# Reading a nanobody interface, change by change

The target is an XRE family transcriptional regulator from Kocuria, possibly one domain of it: MQYLRSVLPHGTISVMTTHKQLALSIRSRMALRDMTQAGLADAIGMGRSALSARMGGSREFTFSELQAIAAALGVSLRDLLPATEEEQR

The starting binder is a nanobody (VHH) of 118 residues: EVQLVESGGGLVQPGGSLRLSCAASGYTSSINLTGWYRQAPGKGREFVAAIESGGNTLYADSVKGRFTISRDNSKNTVYLQMNSLRAEDTAVYYCAAELAGYDPLVYWGQGTQVTVSS

Co-folded model of the target and the binder:
């Protein structure tokens, strides 16, 4: 499943090519915070198996779940979602 | 068990290039993700780039367009090609490997110094 960033006119809609790209972003930032999946699940109020299913790709993340993950990792949702060709800035 | 050895660091002028290597040994077939991180003096360690076993890559905004991560499967080595280097890229660069699994172990290399200075 692909995750899309919704942008206003003139913005590029990023096609997140795979769920793996999102999981890669989350894992990379968890390593910096010395955070396990169990720790992330606790921080966002999600069951451990529920988070594992989403990280492994058998379930999709919802928008609200991604917002909670971004907050737990100390980044914005835009930073959490893998960036594409938006670097005109 | 996995062991990581970084190499390729050094002193380079602004605008120059370096290629870092992260050579893995041990149970390398279990590696799911290899990433590069860096720590500048007086700062925390920050994410630079990552590559996962399927070939997908991710870059920090600060290095996008200048750095390229790649993998040579025959050598169990992940590279970071750093172009257009700037003084703020000065840091110790670490590679880290994450093994497959629910709560996977993360192994860190010892680091290699990159200094960008006129």

The site centres on a helical stretch of the target that includes Gln21, Leu24, Ser25, Arg27, Ser28 and Leu32. The binder's CDR1 and CDR2 gather around target Leu24, its framework covers Ser28 and Leu32, and its CDR3 reaches Arg27, Thr36 and Ser52.

All structures and binding effects here are computed, and none has been measured. Numbering runs sequentially along each chain and follows no antibody scheme. Each variant changes the binder and is compared with the baseline, the best design so far.

## Variant 1: L58Y and Y102Q

Binder Leu58 in CDR2 rests against target Leu24, Ser25 and Pro82, while Tyr102 in CDR3 touches target Ser52. What happens with tyrosine at 58 and glutamine at 102?

Prediction: The variant is a poorer predicted binder. No reliable pose emerges, so neither new contacts nor separate effects can be assigned.

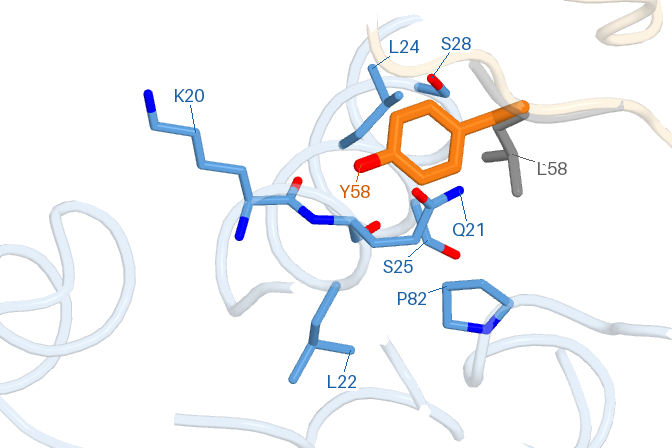
L58Y, overlaid on the earlier design's pose near target Leu24, Ser25 and Pro82, with the old side chain gray, the new one orange and target residues blue. Each close-up shows one of several predicted models, with close polar atoms joined by dashes; the description keeps to bonds found in a majority of the models.

## Variant 2: Y102F

Binder Tyr102 lies against target Ser52. Does its hydroxyl matter?

Prediction: Computed binding is about the same. Phe102 keeps that contact and adds a backbone hydrogen bond to target Gln37, while binder Glu52 leaves target Leu24. The hydroxyl seems dispensable.

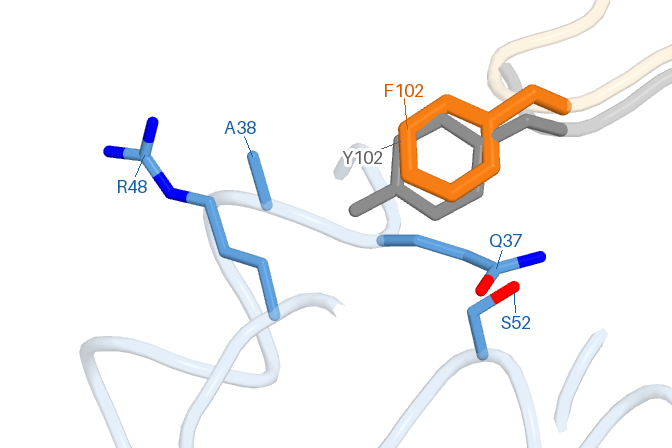
Y102F with target Gln37 and Ser52.

## Variant 3: E52D and L58I

In CDR2, binder Glu52 touches target Leu24, and Leu58 touches Leu24, Ser25 and Pro82. What do a shorter acid and a differently branched hydrocarbon do?

Prediction: The calculation strongly favors the pair, which becomes the baseline. Asp52 stays on target Leu24, Ile58 adds Gln21 to the leucine's contacts, and binder Asn56 now meets target Lys20. CDR2 appears to fit the helix more closely, though this comparison cannot divide the credit.

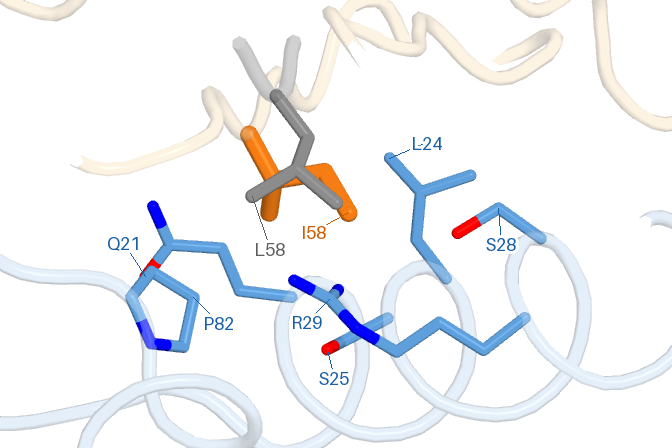
L58I with target Gln21, Leu24, Ser25 and Pro82.

## Variant 4: N32Y and G101L

Binder Asn32 in CDR1 grazes target Arg27, and Gly101 in CDR3 has no lasting contact. How do larger side chains fare?

Prediction: The calculation sees little difference, so neither change is kept. Tyr32 lies against target Arg27, but binder Glu98 loses its packing there, perhaps an even trade. Leu101 finds no stable partner.

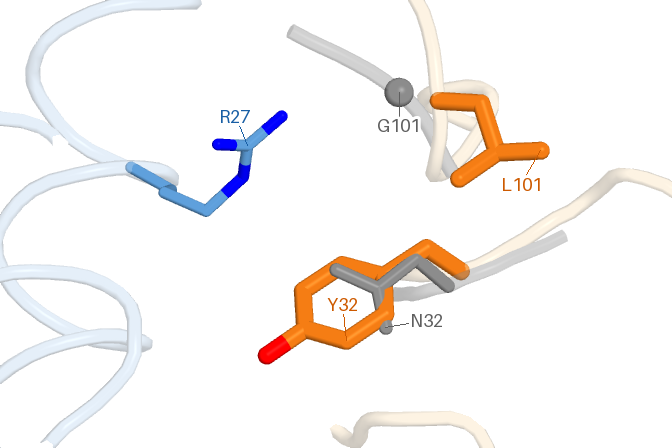
N32Y and G101L with target Arg27.

## Variant 5: N56G and I58N

Binder Asn56 touches target Lys20, and Ile58 covers Gln21, Leu24, Ser25 and Pro82. What follows from removing one side chain and making the other polar?

Prediction: These changes are predicted to impair binding. Gly56 only brushes target Leu24. Asn58 hydrogen-bonds to target Arg29 but gives up Gln21 and Pro82. Binder Leu33 gains target Ser28, while binder Ala50 loses Leu24 and Thr57 loses its backbone hydrogen bond to Gln21. The gains probably cannot offset a looser CDR2.

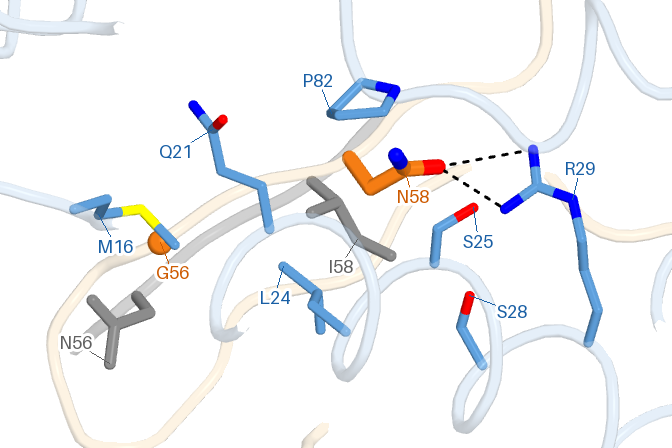
I58N and N56G with target Gln21, Leu24, Ser25 and Arg29.

## Variant 6: N32D and A50G

Binder Asn32 sits at the fringe of target Arg27, and Ala50 in CDR2 presses on target Leu24. What is the effect of adding a negative charge and removing a methyl group?

Prediction: The pair is disfavored by the calculation. Asp32 forms a salt bridge with target Arg27, but binder Glu98 stops packing there, and Gly50 makes no lasting contact. Losing the methyl on Leu24 is a plausible cost, although it is not tested alone.

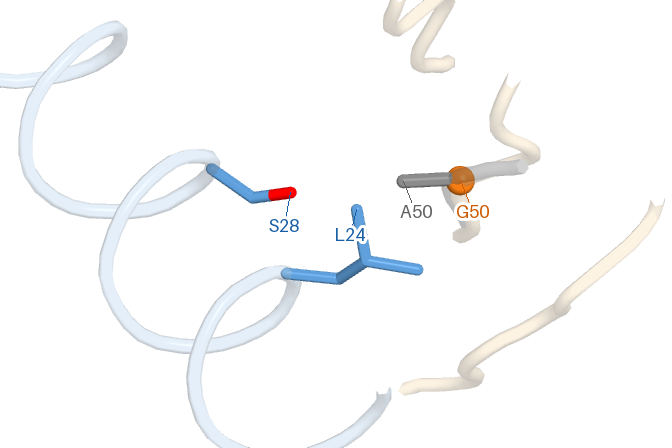
A50G with target Leu24 and Ser28.

## Variant 7: I58L

Binder Ile58 contacts target Gln21, Leu24, Ser25 and Pro82. What does returning to leucine do while Asp52 stays?

Prediction: Leucine gives a poorer predicted binder, so Ile58 remains. Leu58 keeps every contact except target Gln21. The two side chains are isomers, which suggests that isoleucine's branch near the backbone suits this surface.

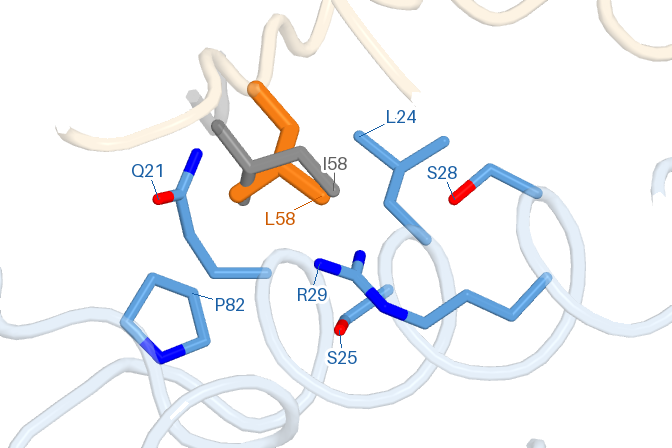
I58L with target Gln21, Leu24, Ser25 and Pro82.

## Variant 8: N56V

Binder Asn56 lies against target Lys20. How does a nonpolar side chain of similar size compare?

Prediction: N56V is predicted to improve binding and joins the baseline. Val56 touches target Lys20, Gln21 and Leu24. Lysine and glutamine have hydrocarbon stems beneath their polar tips, and a compact valine can probably nestle between these and the leucine.

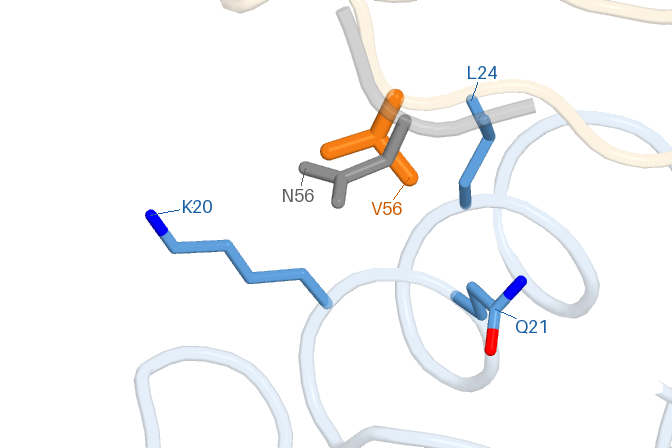
N56V with target Lys20, Gln21 and Leu24.

## Variant 9: V106L

Binder Val106 in CDR3 rests on target Ala31. Does an extra carbon matter?

Prediction: Modelled binding hardly moves, and valine stays. Leu106 touches the same alanine, so the added bulk seems to offer nothing new. Binder Tyr102 loses its contact with target Gln37, as does binder Trp108 with target Leu32.

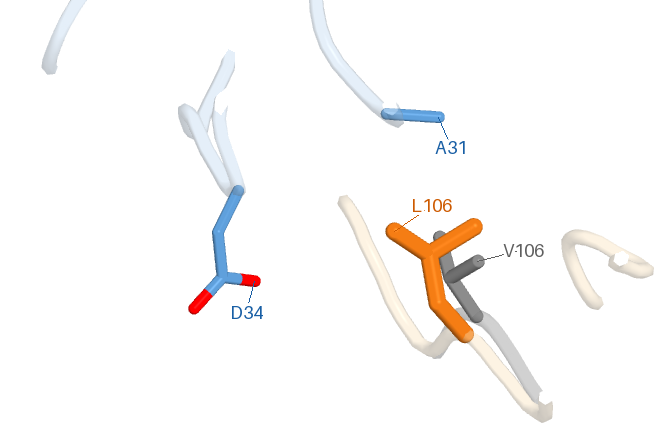
V106L with target Ala31 and Asp34.

## Variant 10: A50V

Binder Ala50 sets its methyl against target Leu24. What happens with two more carbons?

Prediction: The variant is a much poorer predicted binder. Val50 only skims target Leu24 and Ser28, and binder Val56 loses target Gln21. A larger residue making less contact suggests that it props the surfaces apart.

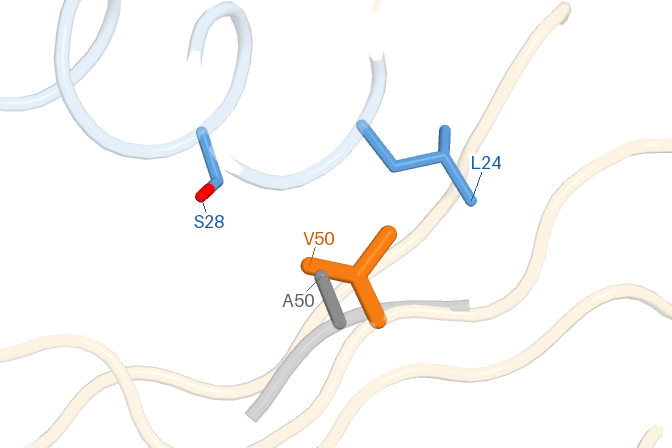
A50V with target Leu24 and Ser28.

## Variant 11: N32E and V56F

Binder Asn32 grazes target Arg27, while Val56 contacts Lys20, Gln21 and Leu24. How do an acid at 32 and an aromatic ring at 56 fare?

Prediction: The calculation strongly disfavors them. Glu32 remains marginal, and Phe56 keeps only target Lys20. In the binder's framework, Tyr37 stops packing against target Ser28, and Trp108 against Leu32. The ring may be too bulky, but the glutamate could share the blame.

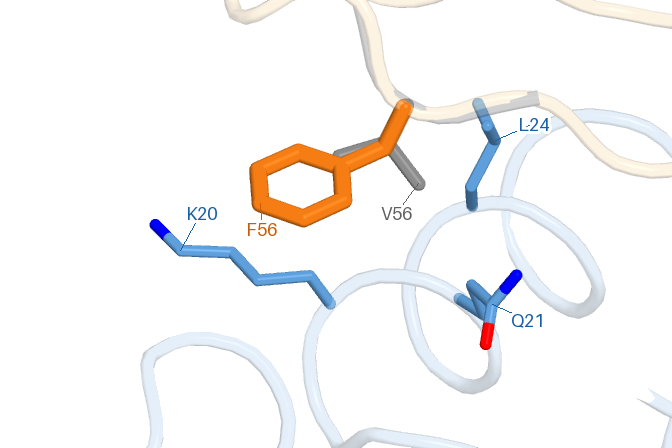
V56F with target Lys20, Gln21 and Leu24.

## Variant 12: D52I

Binder Asp52 touches target Leu24. What does pairing that leucine with a hydrophobic residue do?

Prediction: D52I is predicted to impair binding severely, and no trustworthy pose results. Contacts therefore cannot explain the loss. Aspartate may support the shape of CDR2, or isoleucine may simply not fit.

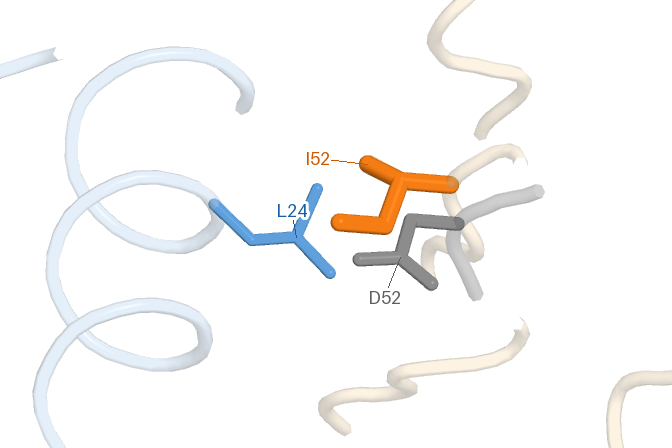
D52I with target Leu24.

## Variant 13: Y102R

In the current baseline, binder Tyr102 lies against target Gln37. What if it becomes a flexible, positively charged arginine?

Prediction: Computed binding is essentially unchanged, and the baseline stands. Arg102 has no persistent target contact, which suggests that the tyrosine's contact contributes little.

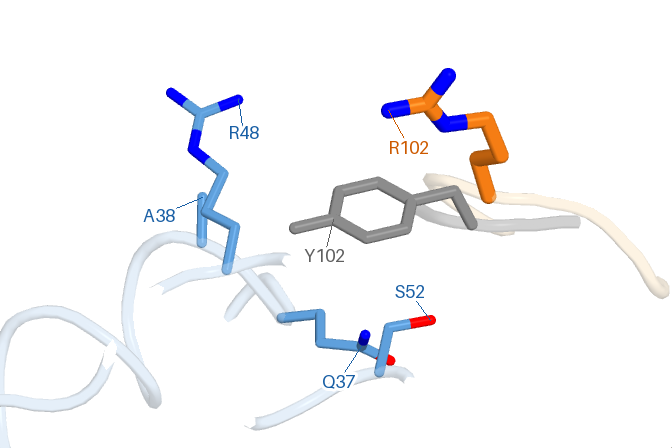
Y102R with target Gln37, Ala38, Arg48 and Ser52.

## Variant 14: I51V and T57E

In CDR2, binder Ile51 brushes target Leu24, and Thr57 brushes Gln21 and Leu24. Does trimming one and charging the other matter?

Prediction: The variant is neither favored nor disfavored by the calculation, and is set aside. Both new residues make the same faint contacts, so these side chains probably lie outside the main binding surface.

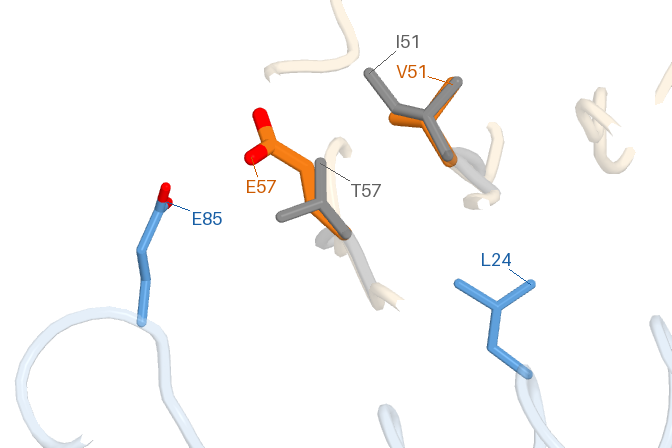
T57E and I51V with target Leu24 and Glu85.

## Variant 15: Y102T and L105R

In CDR3, binder Tyr102 touches target Gln37, while Leu105 has no regular partner. What do threonine and arginine do here?

Prediction: Predicted binding stays about level, and neither change is adopted. Both new residues lack lasting contacts, and binder Asp103 leaves target Thr36. This part of CDR3 appears to bear little load.

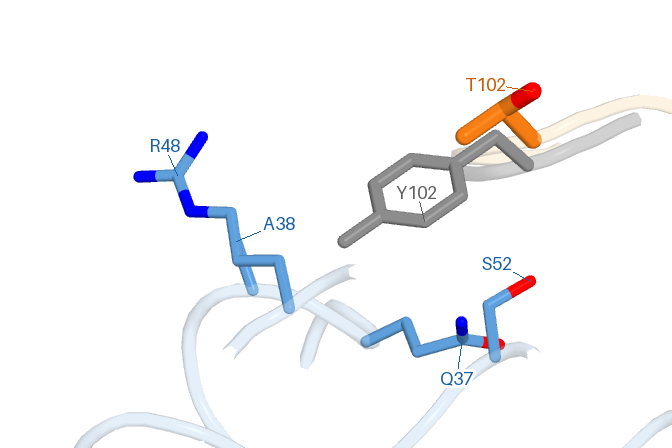
Y102T with target Gln37, Ala38, Arg48 and Ser52.

## Variant 16: D52Y and E98S

Binder Asp52 rests on target Leu24, while Glu98 in CDR3 now only grazes target Arg27 and Ala31. What follows when both acids are replaced?

Prediction: This is a far poorer predicted binder, with no dependable pose. The result echoes D52I and fits a need for a small polar residue at 52, although E98S may contribute.

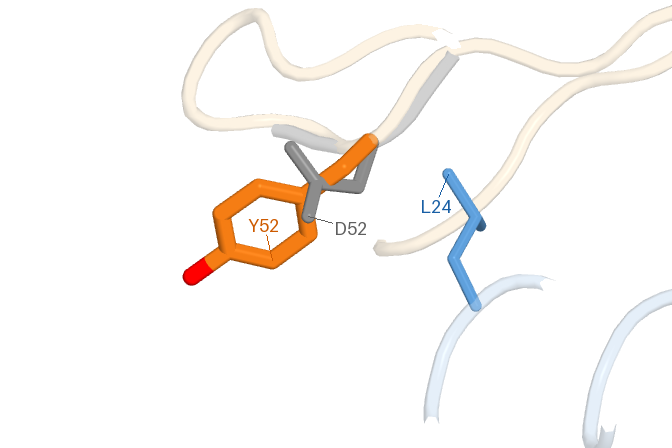
D52Y, overlaid on the earlier design's pose, with target Leu24.

## Variant 17: L33Y and Y102R

Binder Leu33 in CDR1 touches target Leu24 and Arg27, and Tyr102 touches target Gln37. How does tyrosine at 33 fare alongside arginine at 102?

Prediction: The variant is a better predicted binder, and both changes enter the baseline. Tyr33 spans target Leu24, Arg27 and Ser28 and hydrogen-bonds to the backbone of Arg27. Arg102 again has no stable partner. Binder Asp103 loses its contacts with target Thr36 and Gln37, and binder Trp108 leaves target Leu32. Since Y102R alone makes little difference, the gain probably comes from Tyr33, whose ring and hydroxyl combine packing with a polar anchor.

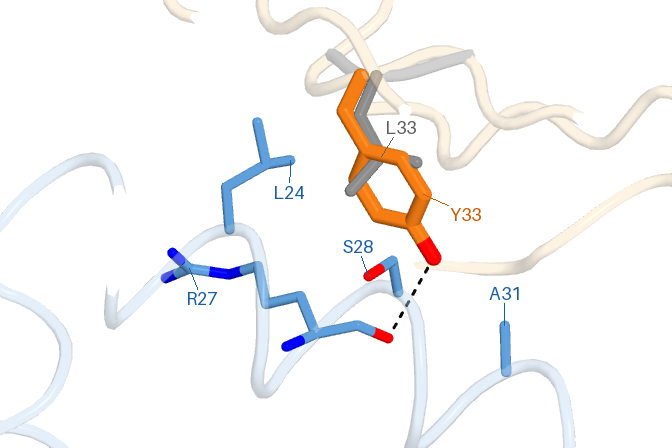
L33Y with target Leu24, Arg27, Ser28 and Ala31.

## The resulting design

Variant 17 is the best design overall: EVQLVESGGGLVQPGGSLRLSCAASGYTSSINYTGWYRQAPGKGREFVAAIDSGGVTIYADSVKGRFTISRDNSKNTVYLQMNSLRAEDTAVYYCAAELAGRDPLVYWGQGTQVTVSS

It carries L33Y, E52D, N56V, L58I and Y102R. It is a far better predicted binder than the starting design, and its interface is modelled with confidence.

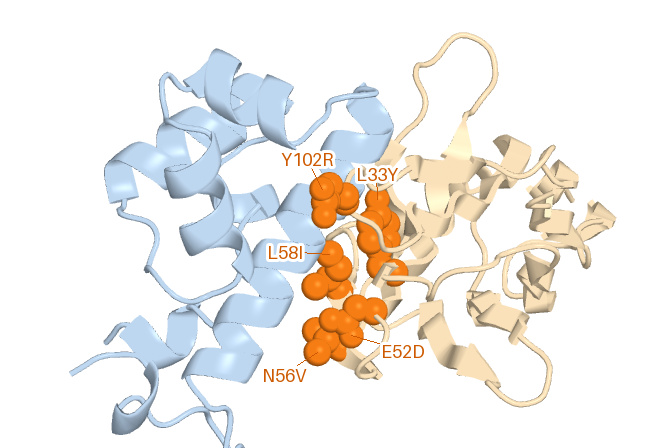
The whole final complex, with the target pale blue, the binder pale orange and side chains that differ from the start as orange spheres.

## What this target wants

The predictions favor a close fit along the target's helix from Lys20 to Leu32, especially around Leu24. On the binder, they favor tyrosine at 33, tiny alanine at 50, short polar aspartate at 52, and compact, beta-branched valine and isoleucine at 56 and 58.

Binder Tyr37, Arg45 and Phe47 complete the modelled interface over target Ser28, Arg29 and Leu32, with Val106 and Trp108 on target Ala31. These framework residues are never varied, and neither is binder Asp61, which remains near the like charge of target Asp79.

The calculations argue against valine at binder position 50, isoleucine at 52 and leucine at 58. Paired changes also cast doubt on glycine at 50 or 56, aromatic rings at 52, 56 or 58, and asparagine at 58. The changes tried at 51, 57, 101, 102, 105 and 106 offer no evident predicted gain. A new salt bridge or hydrogen bond is not enough in itself: the predictions favor designs that also preserve the packing around target Leu24.